Client: A valine near the end of one target helix offers a binder both a greasy side chain and an accessible backbone. It belongs to a MarR family transcriptional regulator from Eubacteriales, possibly a single domain of it, and my binder is a nanobody.

The target sequence is: MTTDAVYFTINLKRGLPMDRNLEVLNHLIVDTFNEILKVEEQSLRLVAGSAITVNEVHTLDAIGQGELLTISELASEMMVTVSTMTIAVNRLEKKGLVERERAGHDKRVVRVRLTDRGRSLAYVHRRFHRRMVKAVAERLTAEEIKILTQSMENLKAFFHAENKSNAKNIVQDE

The starting nanobody is: EVQLVESGGGVVQPGGSLRLSCVASRIDVSKSIFAWYRQTPGNQRDWLATILFNGATIYADSVKGRFTVSRDNAKNTVYLQMNSLRPEDTALYYCRDVLDSYWGQGTLVTVSS

How do they meet?

Consultant: Every structure and outcome here is computed, so binding is predicted and never measured. Numbering runs sequentially along each chain, without an antibody scheme. That valine is the target's Val47. Nanobody framework residues Tyr37 and Trp47 rest against target Leu46 and Val47 and hydrogen bond to their backbone. The CDR loops reach along another target helix, between Arg117 and Arg131. Each design is compared with the parent sequence, meaning the best so far, and all changes are in the nanobody.

Client: What does Ile58Val do in CDR2?

Consultant: It is predicted to bind far more weakly. Ile58 lies against target Leu121, and with valine the model cannot place the nanobody reliably. Valine is a carbon shorter, so it may leave that hydrophobic contact underfilled.

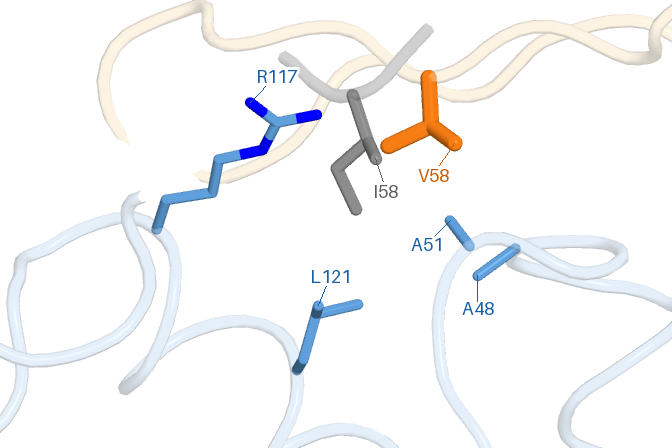
Ile58Val near target Ala48 and Leu121, with the old side chain gray, the new one orange and target residues blue. Only one of the repeated predictions is pictured each time, with dashes for its possible hydrogen bonds; some don't hold up in repeat predictions, and the text doesn't count them.

Client: And Val98Lys in CDR3?

Consultant: The calculation strongly disfavors it. Val98 nestles against target Val47 and Phe128, while the variant has no dependable binding mode. Putting a charge between nonpolar groups is probably costly.

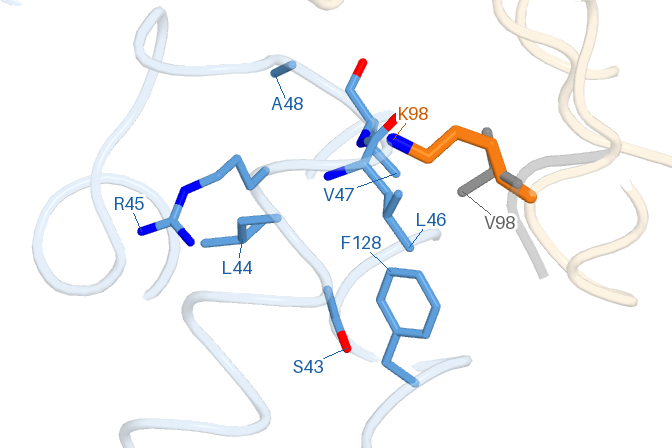
Val98Lys laid onto the parent's pose, near target Val47 and Phe128.

Client: What about Ile33His with Thr50Arg?

Consultant: Predicted affinity is much lower. In CDR1, Ile33 touches target Val124; in CDR2, Thr50 sits against target Val47 and hydrogen bonds to its backbone. No clear complex emerges with the replacements. Histidine's polarity or arginine's bulk and charge could be responsible.

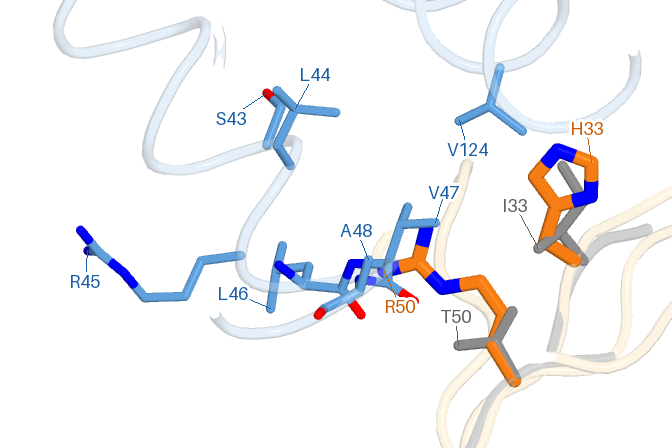
Ile33His and Thr50Arg laid onto the parent's pose, near target Val47 and Val124.

Client: How does Leu52Thr with Thr57Trp fare?

Consultant: This design is heavily disfavored by the calculation, and its placement is uncertain. In the parent's CDR2, Leu52 covers target Ser120 and the backbone of Thr57 hydrogen bonds to target Arg117. Threonine offers less surface than leucine, and a large indole might displace the loop.

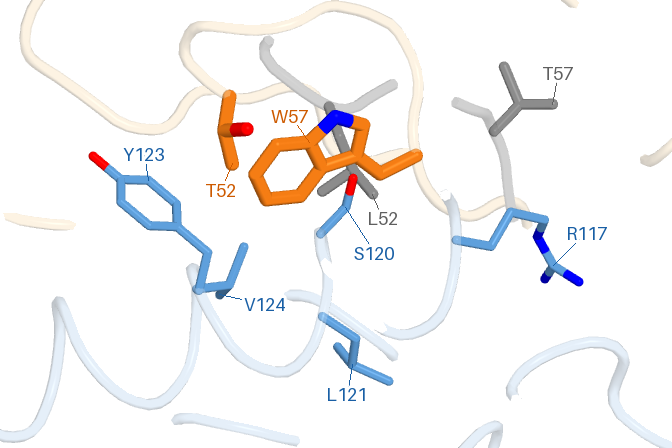
Leu52Thr and Thr57Trp beside target Arg117, Ser120 and Leu121.

Client: Suppose we take Leu52Val with Phe53Thr.

Consultant: Much weaker binding is predicted. Leu52 and Phe53 normally lie on target Ser120 and Tyr123, but the model finds no convincing fit for the smaller pair. Together they presumably cover too little of the helix.

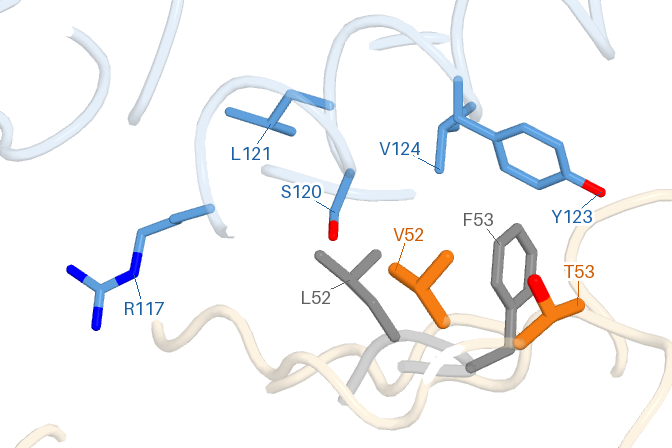
Leu52Val and Phe53Thr beside target Ser120 and Tyr123.

Client: What happens with Thr50Val alone?

Consultant: Predicted affinity drops sharply, and no trustworthy pose remains. Valine has nearly threonine's shape, with a methyl in place of the hydroxyl. That points to the hydrogen bond with the backbone of target Val47 as something hydrophobic contact cannot replace.

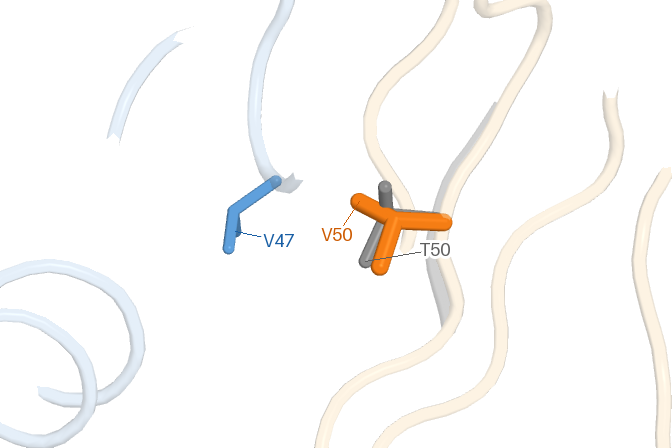
Thr50Val next to target Val47.

Client: And Ala35Ile, at the end of CDR1?

Consultant: It is predicted to bind much more weakly. Ala35 only grazes target Leu46, and the isoleucine version does not dock convincingly. There may be too little room for a branched side chain.

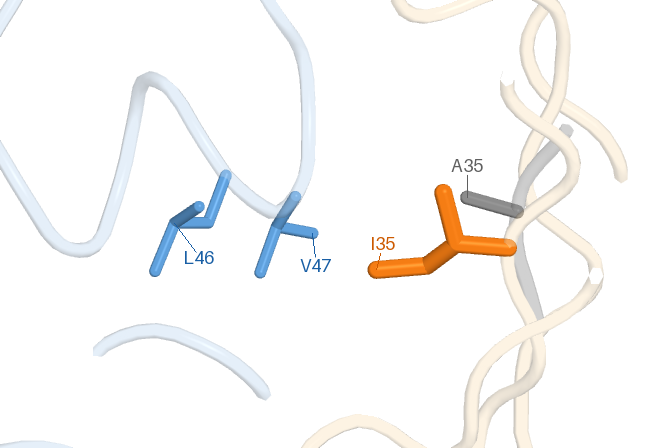
Ala35Ile near target Leu46 and Val47.

Client: What of Phe53Leu with Arg96Glu?

Consultant: The calculation disfavors the pair by a wide margin and cannot settle on a complex. Phe53 gives up its aromatic contact with target Tyr123, while CDR3's Arg96, which leans on target Leu46, is shortened and reversed in charge. Either could account for the loss.

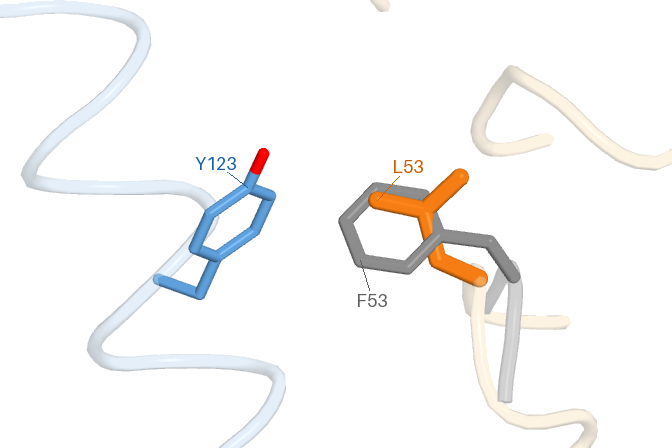
Phe53Leu laid onto the parent's pose, beside target Tyr123.

Client: How about Ile33Trp with Asn54Asp?

Consultant: Again, predicted affinity is far lower, with no reliable arrangement to inspect. Tryptophan may crowd the spot where Ile33 meets target Val124. In CDR2, Asn54 hydrogen bonds to target Ser120, and aspartate adds a charge while removing a hydrogen bond donor. Their effects cannot be separated.

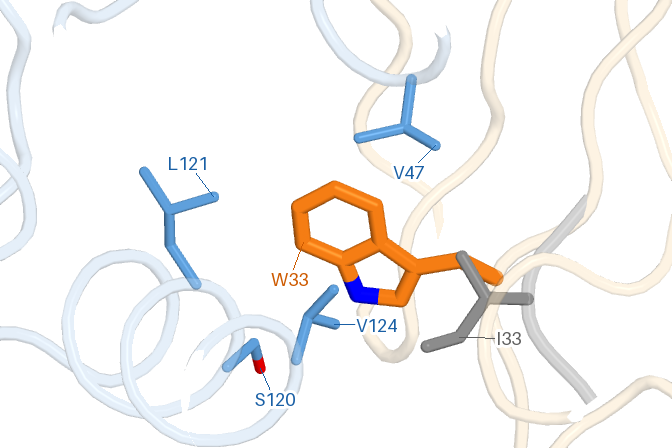
Ile33Trp near target Val47, Ser120 and Val124.

Client: What do Ala56Asp and Leu99Gln do?

Consultant: Together they are predicted to bind more tightly, and this design becomes the parent sequence. In CDR2, Ala56 hardly reaches target Arg117, whereas aspartate forms a salt bridge with it. In CDR3, Leu99 lies against target Phe128 and Arg131; glutamine rests on Tyr123 and Arg127 instead, keeping the backbone hydrogen bond to Arg131.

Other contacts shift too. Nanobody Trp47 gains contact with target Leu46, Ile58 moves from target Leu121 to Ala48, and Asn54 loses its bond to target Ser120. The salt bridge is a plausible contributor, but neither change is tested alone.

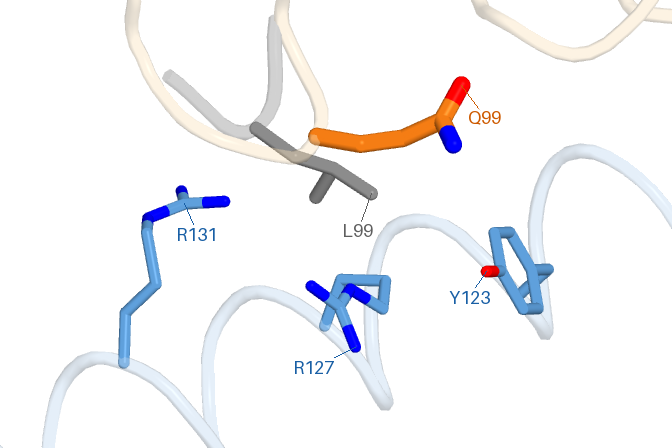
Leu99Gln near target Tyr123, Arg127 and Arg131, with the old binder laid onto the new pose.

Client: From there, what about Thr50Phe with Leu52Ser?

Consultant: That is strongly disfavored by the calculation, leaving the binding mode unresolved. Phenylalanine cannot make Thr50's hydrogen bond to the backbone of target Val47, and serine offers little of Leu52's surface to target Ser120. Both are plausible costs.

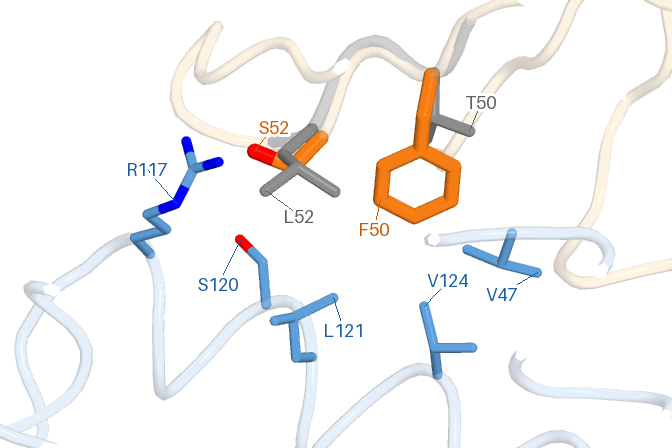
Thr50Phe and Leu52Ser laid onto the parent's pose, near target Val47 and Ser120.

Client: And Asn54Lys?

Consultant: Predicted affinity is higher, so the change joins the parent sequence. Asn54 merely touches target Asp116; lysine keeps that contact and adds a salt bridge. This apparently outweighs the nearby positive charge of target Arg119. Asp116 might also have repelled the earlier aspartate at this position, though that design had another change.

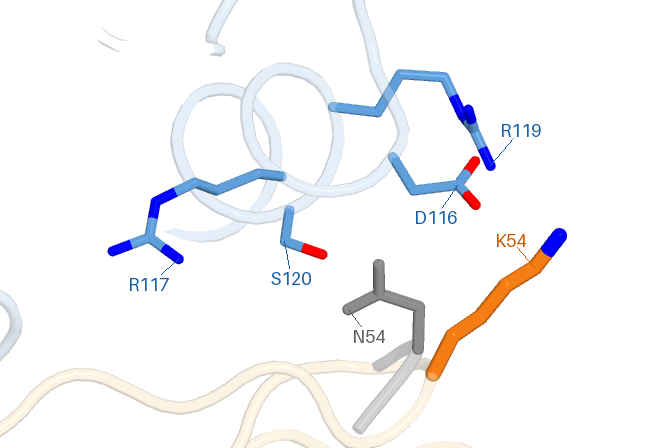
Asn54Lys among target Asp116, Arg117, Arg119 and Ser120.

Client: How does Thr50Arg with Phe53Ile compare?

Consultant: It is predicted to bind far more weakly, and the model has little certainty about where it sits. Thr50's hydroxyl is again taken from target Val47, and Phe53's ring from target Ser120 and Tyr123. Since Phe53 only changes alongside other residues, the case for its ring is less direct.

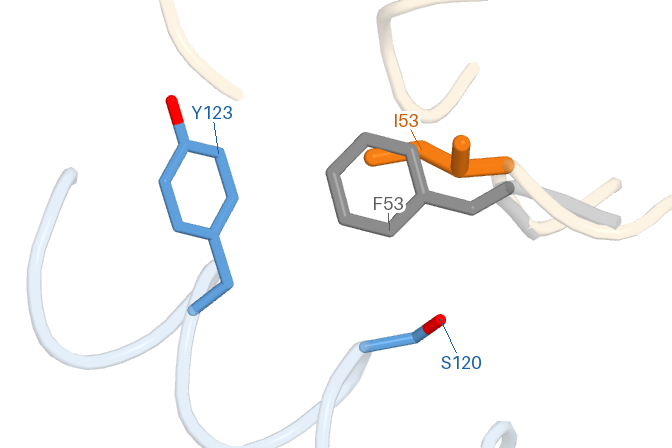
Phe53Ile laid onto the parent's pose, beside target Ser120 and Tyr123.

Client: What about Ile58Glu with Asp100Asn?

Consultant: A large fall in affinity is predicted. Glu58 keeps isoleucine's contact with target Ala48 and gains a salt bridge to target Arg117. However, nanobody Asp56 loses its bridge to that arginine, and Lys54 loses its bridge to target Asp116. In CDR3, Asn100 reduces the salt bridge with target Arg127 to a hydrogen bond, and Gln99 slips off that residue. Glutamate may be competing for a partner already taken.

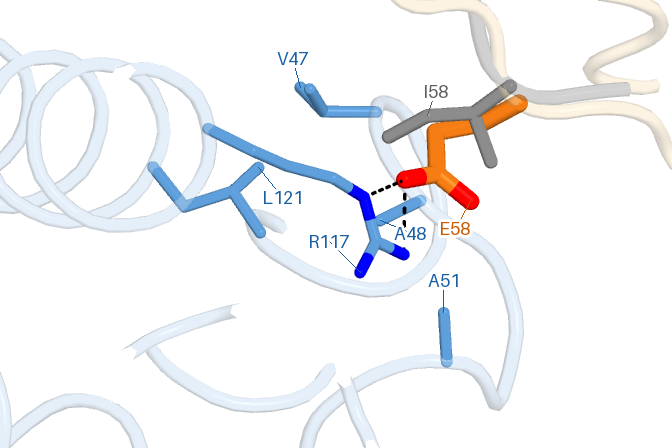
Ile58Glu near target Ala48, Arg117 and Leu121.

Client: And Arg96Lys with Ser101Asn, both in CDR3?

Consultant: Predicted affinity is about the same, so the parent sequence stays. Arg96 sits near the like charge of target Arg131, while lysine has no lasting target contact. Asn101 only brushes Arg131, where serine rests against it. Nanobody Val98 loses a backbone hydrogen bond to Arg131, and Gln99 loses contact with target Arg127. Less repulsion may offset those losses.

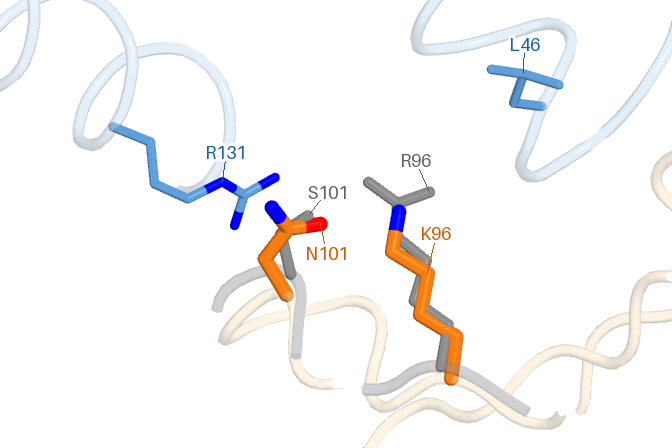
Arg96Lys and Ser101Asn near target Leu46 and Arg131.

Client: What do Gln99Ile and Ser101Asp give?

Consultant: The calculation favors them, and both enter the parent sequence. Isoleucine keeps glutamine's contacts with target Tyr123 and Arg127 and the backbone bond to Arg131. It also reaches target Val124, which nanobody Ile33 no longer touches. Asp101 lies against Arg131 as serine does, with no salt bridge apparent. Better nonpolar fit or a more complementary charge could explain the gain.

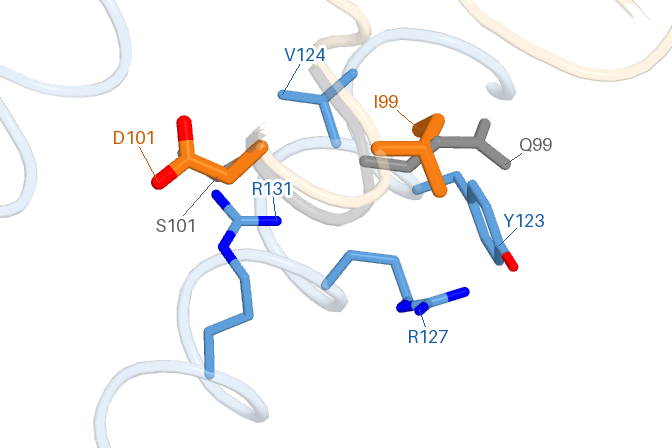
Gln99Ile and Ser101Asp beside target Tyr123, Val124, Arg127 and Arg131.

Client: How about Leu52Ile with Asp101Pro?

Consultant: This design is predicted to bind much more weakly. Ile52 still meets target Arg117 and Ser120, and Pro101 still meets target Arg131, so those contacts do not explain it. Elsewhere, nanobody Ile58 leaves target Ala48, Ile99 leaves target Tyr123, and Val98 loses its backbone bond to Arg131. Proline's rigidity or isoleucine's different branching may distort the loops.

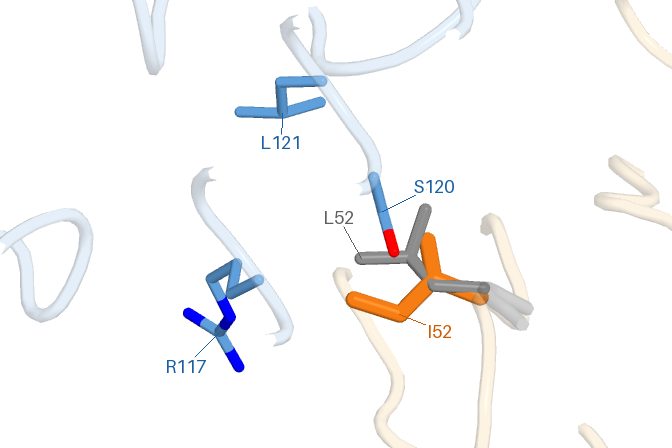
Leu52Ile beside target Arg117, Ser120 and Leu121.

Client: And Ile99Val with Asp100Asn?

Consultant: Predicted binding is essentially unchanged, and the parent sequence is kept. Valine drops the contact with target Val124 but retains Tyr123, Arg127 and the backbone bond to Arg131. Asn100 trades the Arg127 salt bridge for a hydrogen bond, and nanobody Val98 loses its backbone bond to Arg131. This tolerance hints that Ile58Glu was the costlier partner of Asp100Asn earlier, although the parents differ.

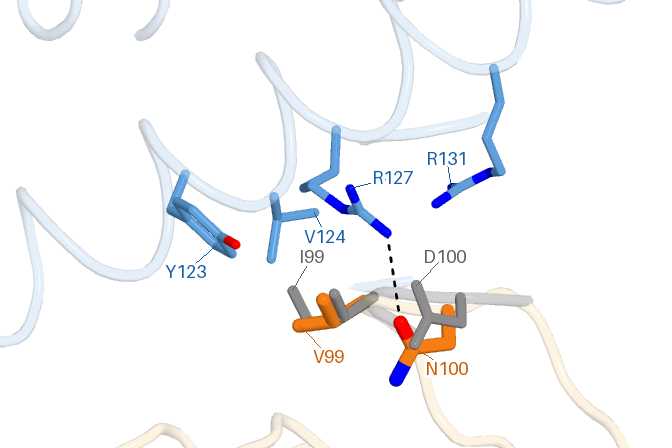
Ile99Val and Asp100Asn beside target Tyr123, Val124, Arg127 and Arg131.

Client: Which design is best overall?

Consultant: The one carrying Asn54Lys, Ala56Asp, Leu99Ile and Ser101Asp relative to the start. It is predicted to bind far more tightly than the starting nanobody, with a confidently modelled interface.

Its sequence is: EVQLVESGGGVVQPGGSLRLSCVASRIDVSKSIFAWYRQTPGNQRDWLATILFKGDTIYADSVKGRFTVSRDNAKNTVYLQMNSLRPEDTALYYCRDVIDDYWGQGTLVTVSS

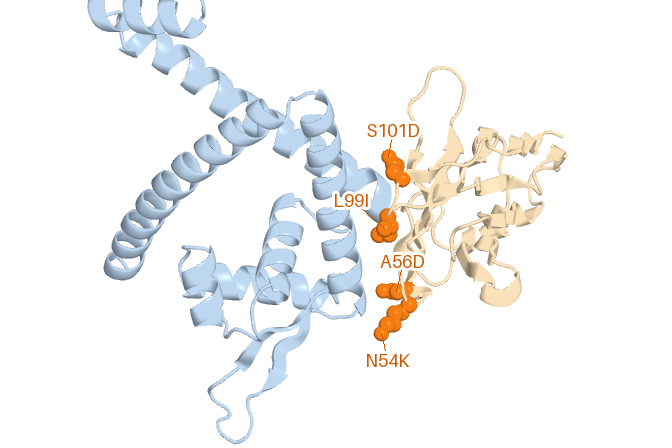
The whole final complex, with the target pale blue, the binder pale orange and side chains that differ from the start as orange spheres.

Client: So what does this target want from a binder?

Consultant: The predictions favor a close fit around target Leu46 to Ala48, with partners for the exposed backbone. On the nanobody, that means Thr50 with its hydroxyl, a small residue at 35, and nonpolar Ile58 and Val98. Tyr37 and Trp47 also hold this patch, though neither is varied.

Along the other helix, they favor complementary charges: nanobody Lys54 for target Asp116 and, less directly shown, Asp56 for target Arg117. Nanobody Ile33, Leu52 and Phe53 cover target Ser120 and Tyr123 and seem worth keeping, on evidence from paired changes. CDR3 meets target Arg127 and Arg131, with Ile99, Asp100 and Asp101 in the best design; valine at 99 together with asparagine at 100 is tolerated.

The predictions argue against replacing Thr50, enlarging Ala35, shortening Ile58 or putting lysine at 98. More tentatively, they disfavor an acid at 54 or 58 and proline at 101.